# Minibinder mutations against UPF0305 protein BZ135_04375

The target was UPF0305 protein BZ135_04375 from an unclassified Methanosphaera.

Target sequence, possibly a single domain: MTEVYHGISLNDLKNLLKREVKEITIRDLYDLSFYFLEEQKYLPGEYKKEYGETVLDVMIHRFTSLKNDKRSYDGTLCDNDVENVNELLKYNNNVPTYILNIIVIYATYFLKEPVHPPGTAFPGHVSIYYDGKDYFCPIKKNHINNEKSVCKYCIAKILEESKENVKN

Starting minibinder: MRRRRRRRISDAVFERRYREMREIVEENPDNIPIRLLFRIFVVAGEDDDFTEEDAEFLFEKLEKFAR

Folding the sequences together gives this model.
Amino acid sequence: MTEVYHGISLNDLKNLLKREVKEITIRDLYDLSFYFLEEQKYLPGEYKKEYGETVLDVMIHRFTSLKNDKRSYDGTLCDNDVENVNELLKYNNNVPTYILNIIVIYATYFLKEPVHPPGTAFPGHVSIYYDGKDYFCPIKKNHINNEKSVCKYCIAKILEESKENVKN
Amino acid sequence: MRRRRRRRISDAVFERRYREMREIVEENPDNIPIRLLFRIFVVAGEDDDFTEEDAEFLFEKLEKFAR
């Protein structure tokens, strides 16, 4: 069972994540990719192709970026973030979900990016809004209580109703 | 003791499979599974642990979606 201690350095956390992805086989990566294709079944047909390609391409890039990440990161993970990371690492009995969780940890604490990148095509011509400081996600409020969703761990904040129409 | 590792795919075999897959991708430009499998193949080819068996698995899956 993989767990993270309070006070862990970001470099040690990165190296832990790199060790976890080293165990991922080609079959595991294939299974994860098709897990994402299944998740898009709720989207209108015209958005299915664009959303699937965007999200899956970003996921594969993040996986590759983590495997090849040689950067040094200053500082340690704060206590609340340790708890969030440990929650994501506990769910390890479903390999596609575990790989997704590792990629989410990397995007959140190292890349500082939302789970869905800016430019992701959402129905209704809405997107991630960035106000110069924070990201705001138009779909997070619909997924925050979904056990299958990682939206609760995403750095993007819930987009207020008045802000949902700012970016067109 | 390390588990016995599979042998890394040779450059020549990798380049041949790359070309074969690229042709299928170009013939099916709007097929998301095919484009995704090709991307996985390219990324996986950068790993020291990528074997001929891995390449064959990806190629077989890609061909399945091309039919």

All structures and binding effects described here were computed, and would need experiments to confirm them.

## Binder helix 2 and its neighbors

The first mutation, F50M, replaced a binder loop phenylalanine that lay against target Ile26. It was predicted to weaken binding to the target greatly. The mutant could not be placed reliably on the target, so its contacts offered no explanation, though the rigid ring may have braced the loop.

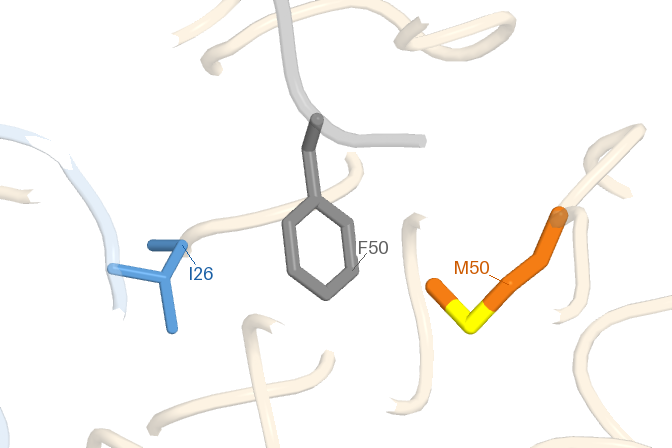
F50M beside target Ile26, overlaid on the starting pose, with the old side chain gray, the new one orange and the target residue blue. Here and below, any dashes link polar atoms that lie close in one sampled model; some don't hold up in repeat predictions, and the text doesn't count them.

L36M changed a helix 2 leucine that touched target Ser33, Leu37 and Leu56. In predicted binding, the mutant was essentially unchanged, and it was not kept. Methionine met the same residues, suggesting that either nonpolar side chain could cover this patch.

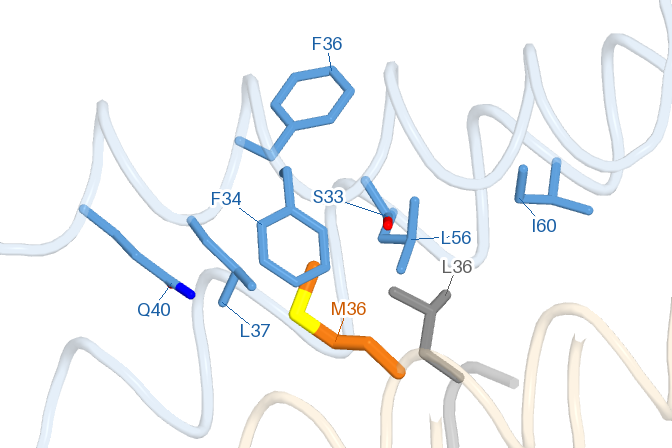
L36M among target residues including Ser33, Leu37 and Leu56.

R39K altered a helix 2 arginine that formed a salt bridge with target Asp57, rested on target Ile60 and His61, and hydrogen-bonded to that histidine. When introduced into this binder, it severely impaired modelled binding. No dependable bound structure emerged. Lysine kept the positive charge, so arginine's reach or its broad hydrogen-bonding group probably mattered.

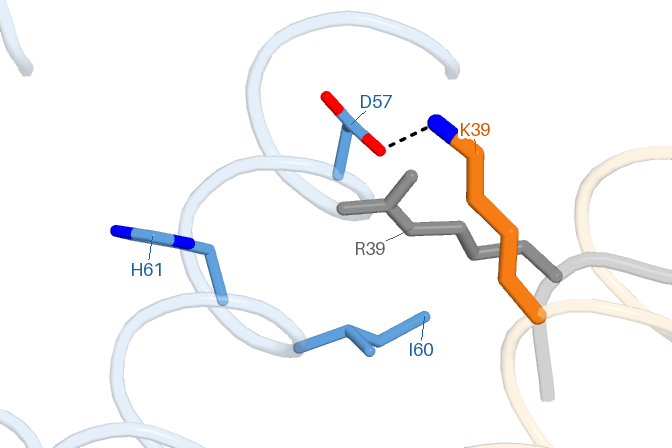
R39K with target Asp57, Ile60 and His61.

The next mutant combined R35I and L37M in helix 2 with D54N and L58Q in helix 3. Binder Arg35 had paired with target Glu53, binder Leu37 had touched target Tyr30, and binder Asp54 and Leu58 had met target Ile26. Together the mutations sharply weakened predicted binding. The binder's placement was uncertain, and no single change could be blamed.

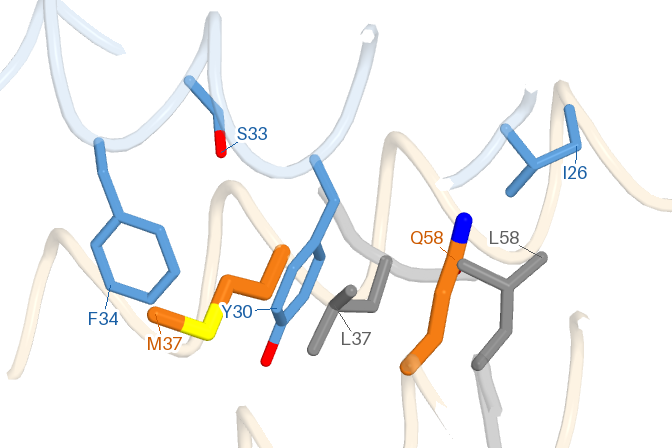
L37M and L58Q with target Ile26, Tyr30, Ser33 and Phe34.

V43T put a hydroxyl on a helix 2 side chain that sat against target Ile60 and Thr64. Binding-wise, the mutant was predicted to be badly impaired. Its contacts could not be established, but threonine's similarity in shape to valine suggested that polarity beside target Ile60 was the problem.

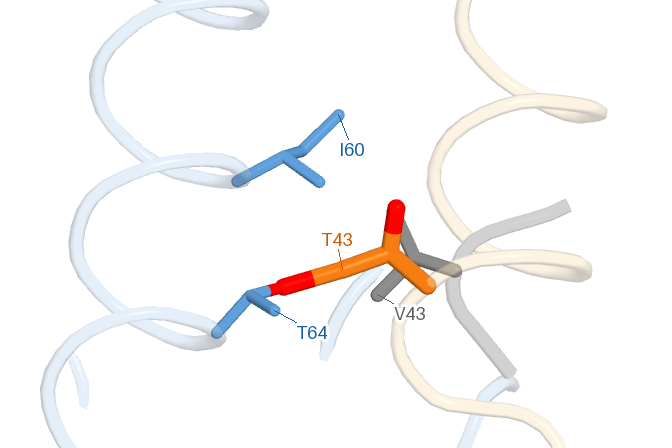
V43T with target Ile60 and Thr64.

R35H, I40A, A44I and F50M came together. Binder Arg35 had bridged to target Glu53, binder Ile40 had touched target Leu29, and binder Ala44 and Phe50 had contacted target Ile26. In this binder, the set greatly impaired computed binding. No convincing complex was found. F50M had been damaging alone and might have sufficed, leaving the other effects unknown.

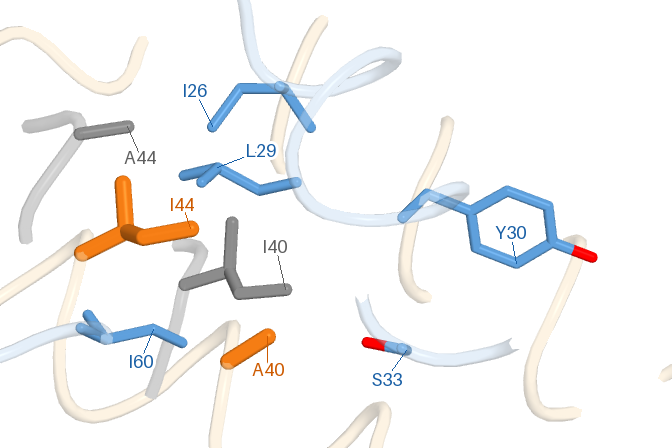
A44I and I40A with target residues including Ile26, Leu29 and Ile60.

Another mutant carried L37M, V43M, F57D and F65I. In helix 2, binder Leu37 had met target Tyr30, and binder Val43 target Ile60 and Thr64. In helix 3, binder Phe57 had covered target Ile26, Arg27 and Tyr30, and binder Phe65 target Phe34. The combination was predicted to weaken binding severely. Its bound arrangement was unresolved, although exchanging an interface ring for charged aspartate was one plausible cost.

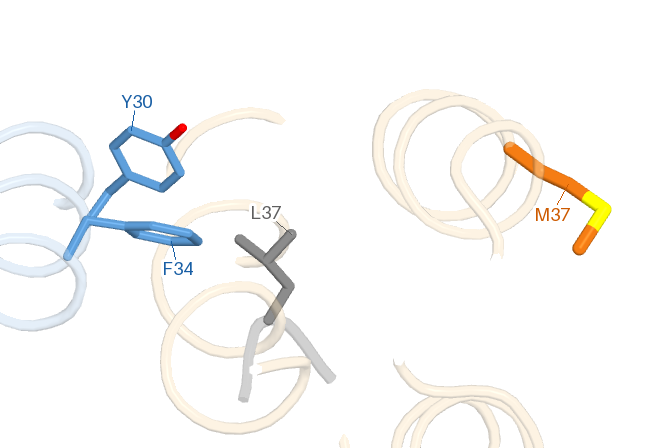
L37M with target Tyr30 and Phe34, overlaid on the starting pose.

## The target's Ile26 patch and the charged contacts

A44M lengthened a small helix 2 residue that had touched only target Ile26. In predicted binding, the mutant was improved, and it became the best design so far. Binder Met44 kept that contact and also reached target Leu29, Ile60, Phe63 and Thr64, probably filling a largely nonpolar space that alanine had left open. Elsewhere, binder Pro29 gained a backbone hydrogen bond to target Lys49, while binder Pro33 left target Phe34.

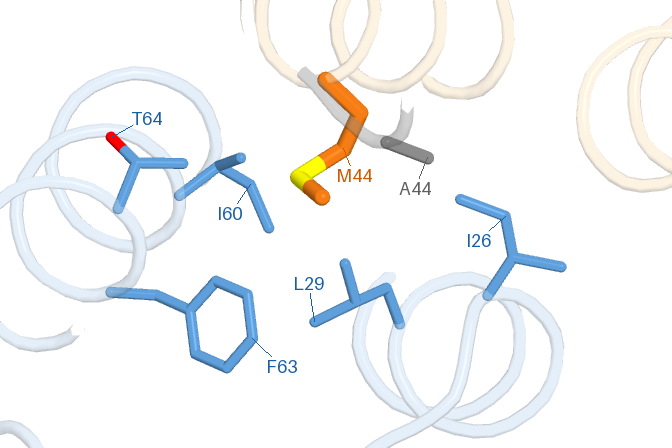
A44M with target Ile26, Leu29, Ile60, Phe63 and Thr64.

P33V, R35E, L37V and F50I were added to the A44M design. There, binder Pro33 touched target Leu37, binder Arg35 lay along target Lys49 and paired with target Glu53, and binder Leu37 and Phe50 met target Tyr30 and Ile26, respectively. Once introduced, these mutations greatly impaired modelled binding. Both valines retained their partners, but binder Glu35 faced the negative charge of target Glu53, and binder Ile50 made no lasting contact. The salt bridge from binder Asp30 to target Lys49 also disappeared. Repulsion and lost packing may both have contributed.

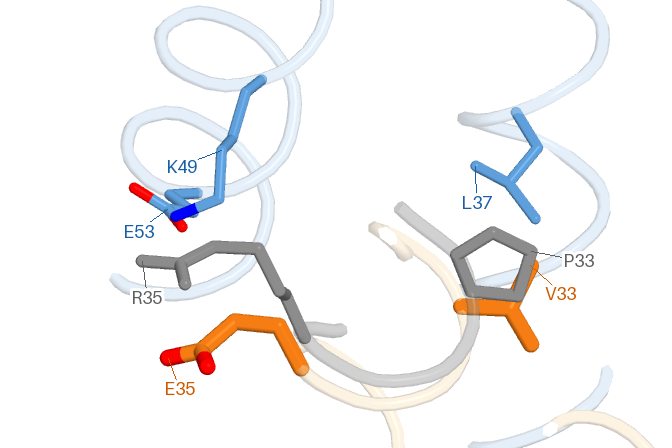
R35E and P33V with target Leu37, Lys49 and Glu53.

R3W changed a loop arginine near the binder's N-terminus that had no persistent contact with the target. It left predicted binding about the same and was not retained. Tryptophan found no partner either, presumably because the position lay away from the interface.

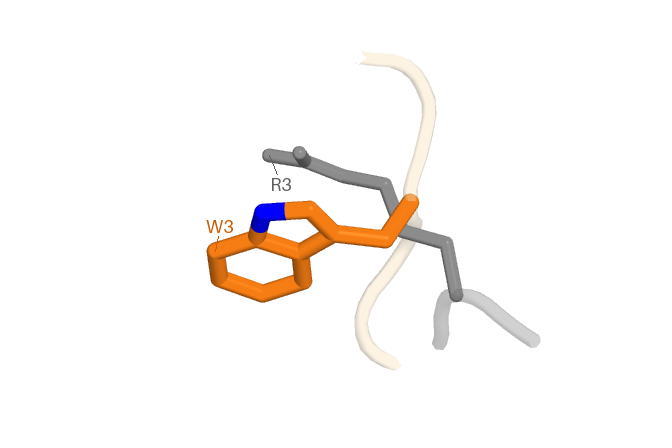
R3W, with no target residue near enough to be drawn.

R39S shortened the binder arginine paired with target Asp57. Binding-wise, this mutant was computed to be far worse than the best design so far. Serine held no stable contact with the target. Together with R39K, this suggested that the site needed arginine's particular combination of length, shape and charge.

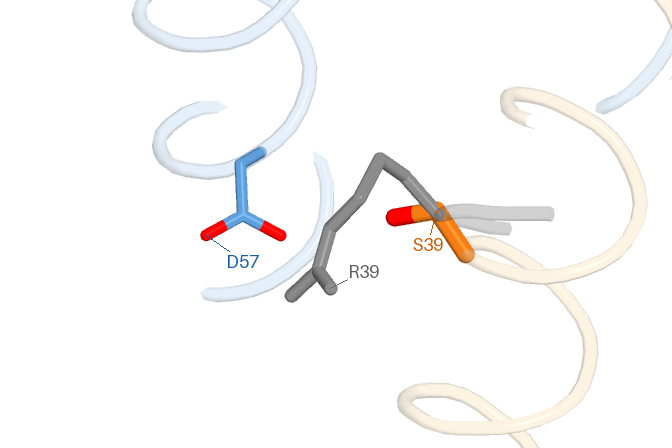
R39S with target Asp57.

F57A removed the helix 3 ring that spanned target Ile26, Arg27 and Tyr30. When made in this binder, it was predicted to impair binding severely. Alanine no longer engaged those residues, so the likely cost was the broad nonpolar surface that phenylalanine had supplied.

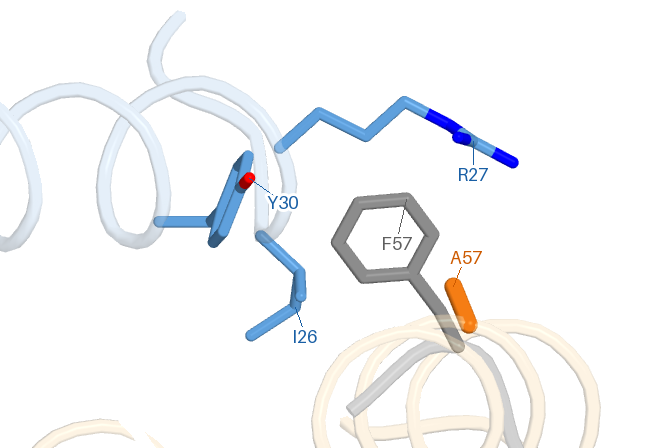
F57A with target Ile26, Arg27 and Tyr30.

## Binder helix 3 and the ends of helix 2

P33A, L36M, V43I and F65L were made together. Binder Pro33 had touched target Leu37, and binder Leu36 had met target Ser33, Gly52, Glu53 and Leu56. Binder Val43 had rested on target Ile60 and His61, and binder Phe65 on target Phe34. The mutations strengthened predicted binding and joined A44M in the best design so far.

Binder Met36 gained target Phe36 and Leu37 while leaving target Glu53, and binder Ile43 added target Asp57. Binder Ala33 kept proline's contact, whereas binder Leu65 had no consistent partner. Fuller packing along helix 2 may have explained the gain, but no mutation could be singled out, and L36M alone had been neutral in the starting design.

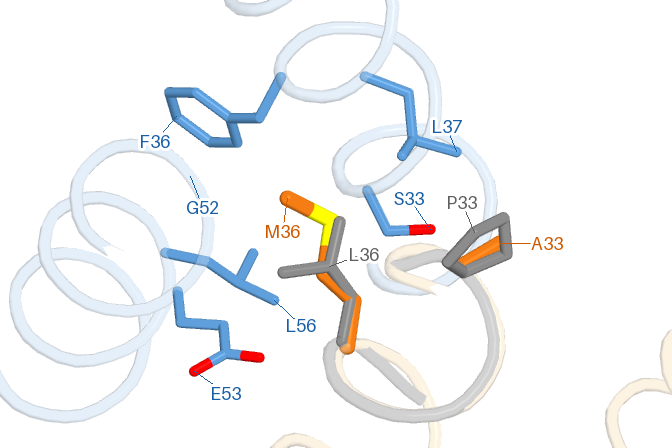
L36M and P33A with target Ser33, Phe36, Leu37, Gly52, Glu53 and Leu56.

That design then received D47M, F57Y, L58Y and K61E. In the loop, binder Asp47 had paired with target Lys67. Binder Phe57 had covered target Ile26, Arg27 and Tyr30, binder Leu58 had touched target Ile26, and binder Lys61 had lain on target Tyr30, near the similarly charged target Arg27. In modelled binding, the mutant was heavily impaired. Binder Met47 still touched target Lys67 but could not form a salt bridge, and binder Tyr57 retained only target Arg27. These losses may have outweighed a new hydrogen bond from binder Tyr58 to the backbone of target Ile26.

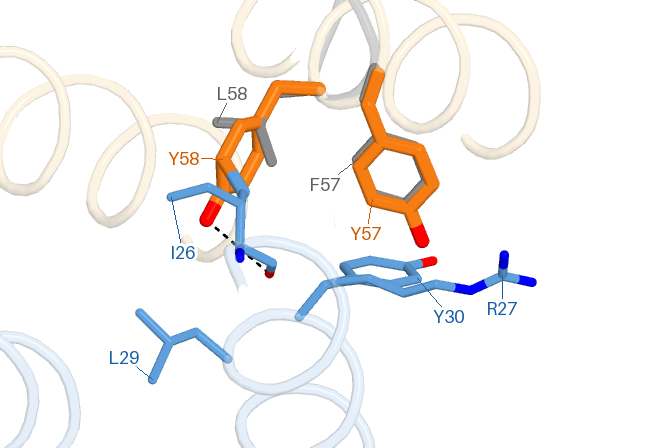
F57Y and L58Y with target Ile26, Arg27, Leu29 and Tyr30.

I32A trimmed an isoleucine early in helix 2 that leaned on target Leu37, Lys48 and Lys49. When introduced into this binder, it had no clear effect on predicted binding and was not carried forward. Alanine only grazed target Leu37 and Gln40, suggesting that isoleucine's packing had contributed little.

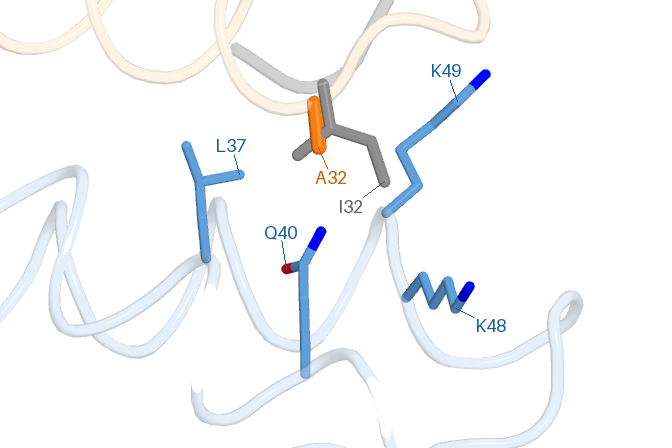
I32A with target Leu37, Gln40, Lys48 and Lys49.

D30A, I40M, D49S and F57M followed. The binder's loop residues Asp30 and Asp49 had formed salt bridges with target Lys49 and Lys67, respectively. Binder Ile40 had touched target Leu29, and binder Phe57 target Ile26, Arg27 and Tyr30. The set greatly weakened computed binding. Binder Met57 preserved the ring's partners and binder Met40 added target Ile26 and Tyr30, but both salt bridges vanished, with binder Ser49 making only a hydrogen bond to target Lys67. Lost charge pairing was a possible cause, though it was not tested separately.

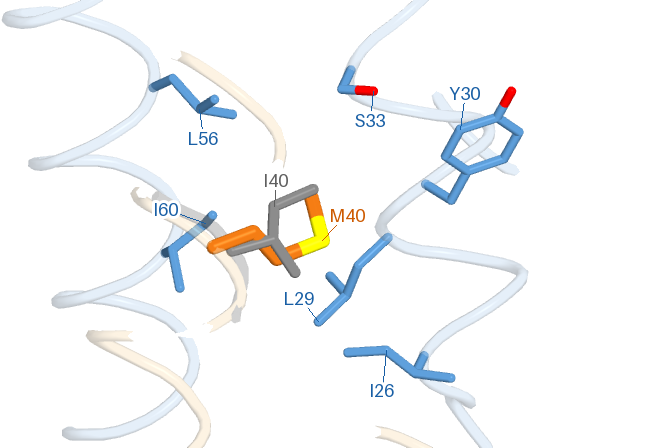
I40M with target residues including Ile26, Leu29 and Tyr30.

D30N, L37K, I43L and K61E were also combined. Binder Asp30 had paired with target Lys49, binder Leu37 and Lys61 had touched target Tyr30, and binder Ile43 had met target Asp57, Ile60 and His61. Binding-wise, the mutant was predicted to be much worse. Binder Asn30 lost the salt bridge, binder Leu43 lost target His61, and binder Ile40 left target Leu29. New hydrogen bonds, from binder Lys37 to target Ser33 and from binder Glu61 to target Tyr30, apparently did not compensate.

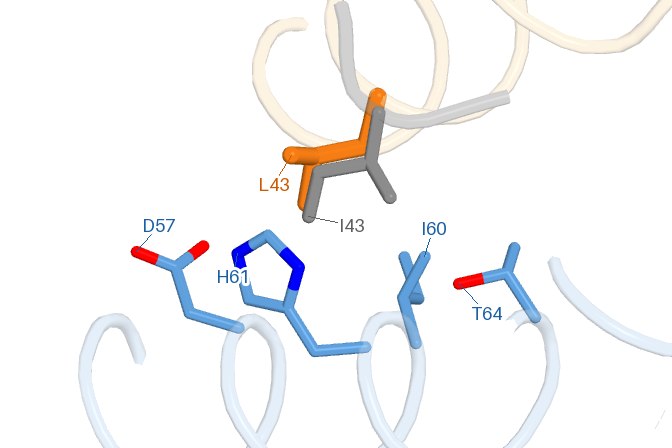
I43L with target Asp57, Ile60, His61 and Thr64.

## The whole interface

The best design overall carried P33A, L36M, V43I, A44M and F65L. It was predicted to bind far better than the starting design, with a confidently modelled interface.

Final sequence: MRRRRRRRISDAVFERRYREMREIVEENPDNIAIRMLFRIFVIMGEDDDFTEEDAEFLFEKLEKLAR

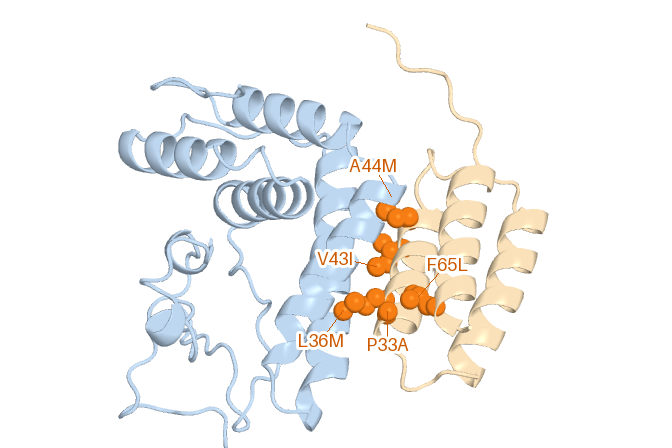
The final complex, with the target pale blue, the binder pale orange and the side chains that differ from the start as orange spheres.

The predictions favored a largely nonpolar binder face supported by salt bridges. Single mutations gave the clearest evidence. They favored a long methionine at binder position 44, reaching toward target Leu29, Ile60 and Phe63, and arginine at binder position 39, opposite target Asp57. They also supported phenylalanine at binder positions 50 and 57, around target Ile26, and a nonpolar residue at binder position 43, where the best designs had valine or isoleucine. Binder position 36 accepted leucine or methionine, and position 32 tolerated alanine.

Less certainly, the combined mutants favored keeping binder Asp30, Asp47 and Asp49 opposite the target's lysines, binder Arg35 opposite target Glu53, and binder Leu37 against target Tyr30. The changes to avoid in the binder were removing the rings at 50 or 57, shortening Arg39 even with its charge preserved, adding polarity at 43 and, probably, placing an acid beside target Glu53.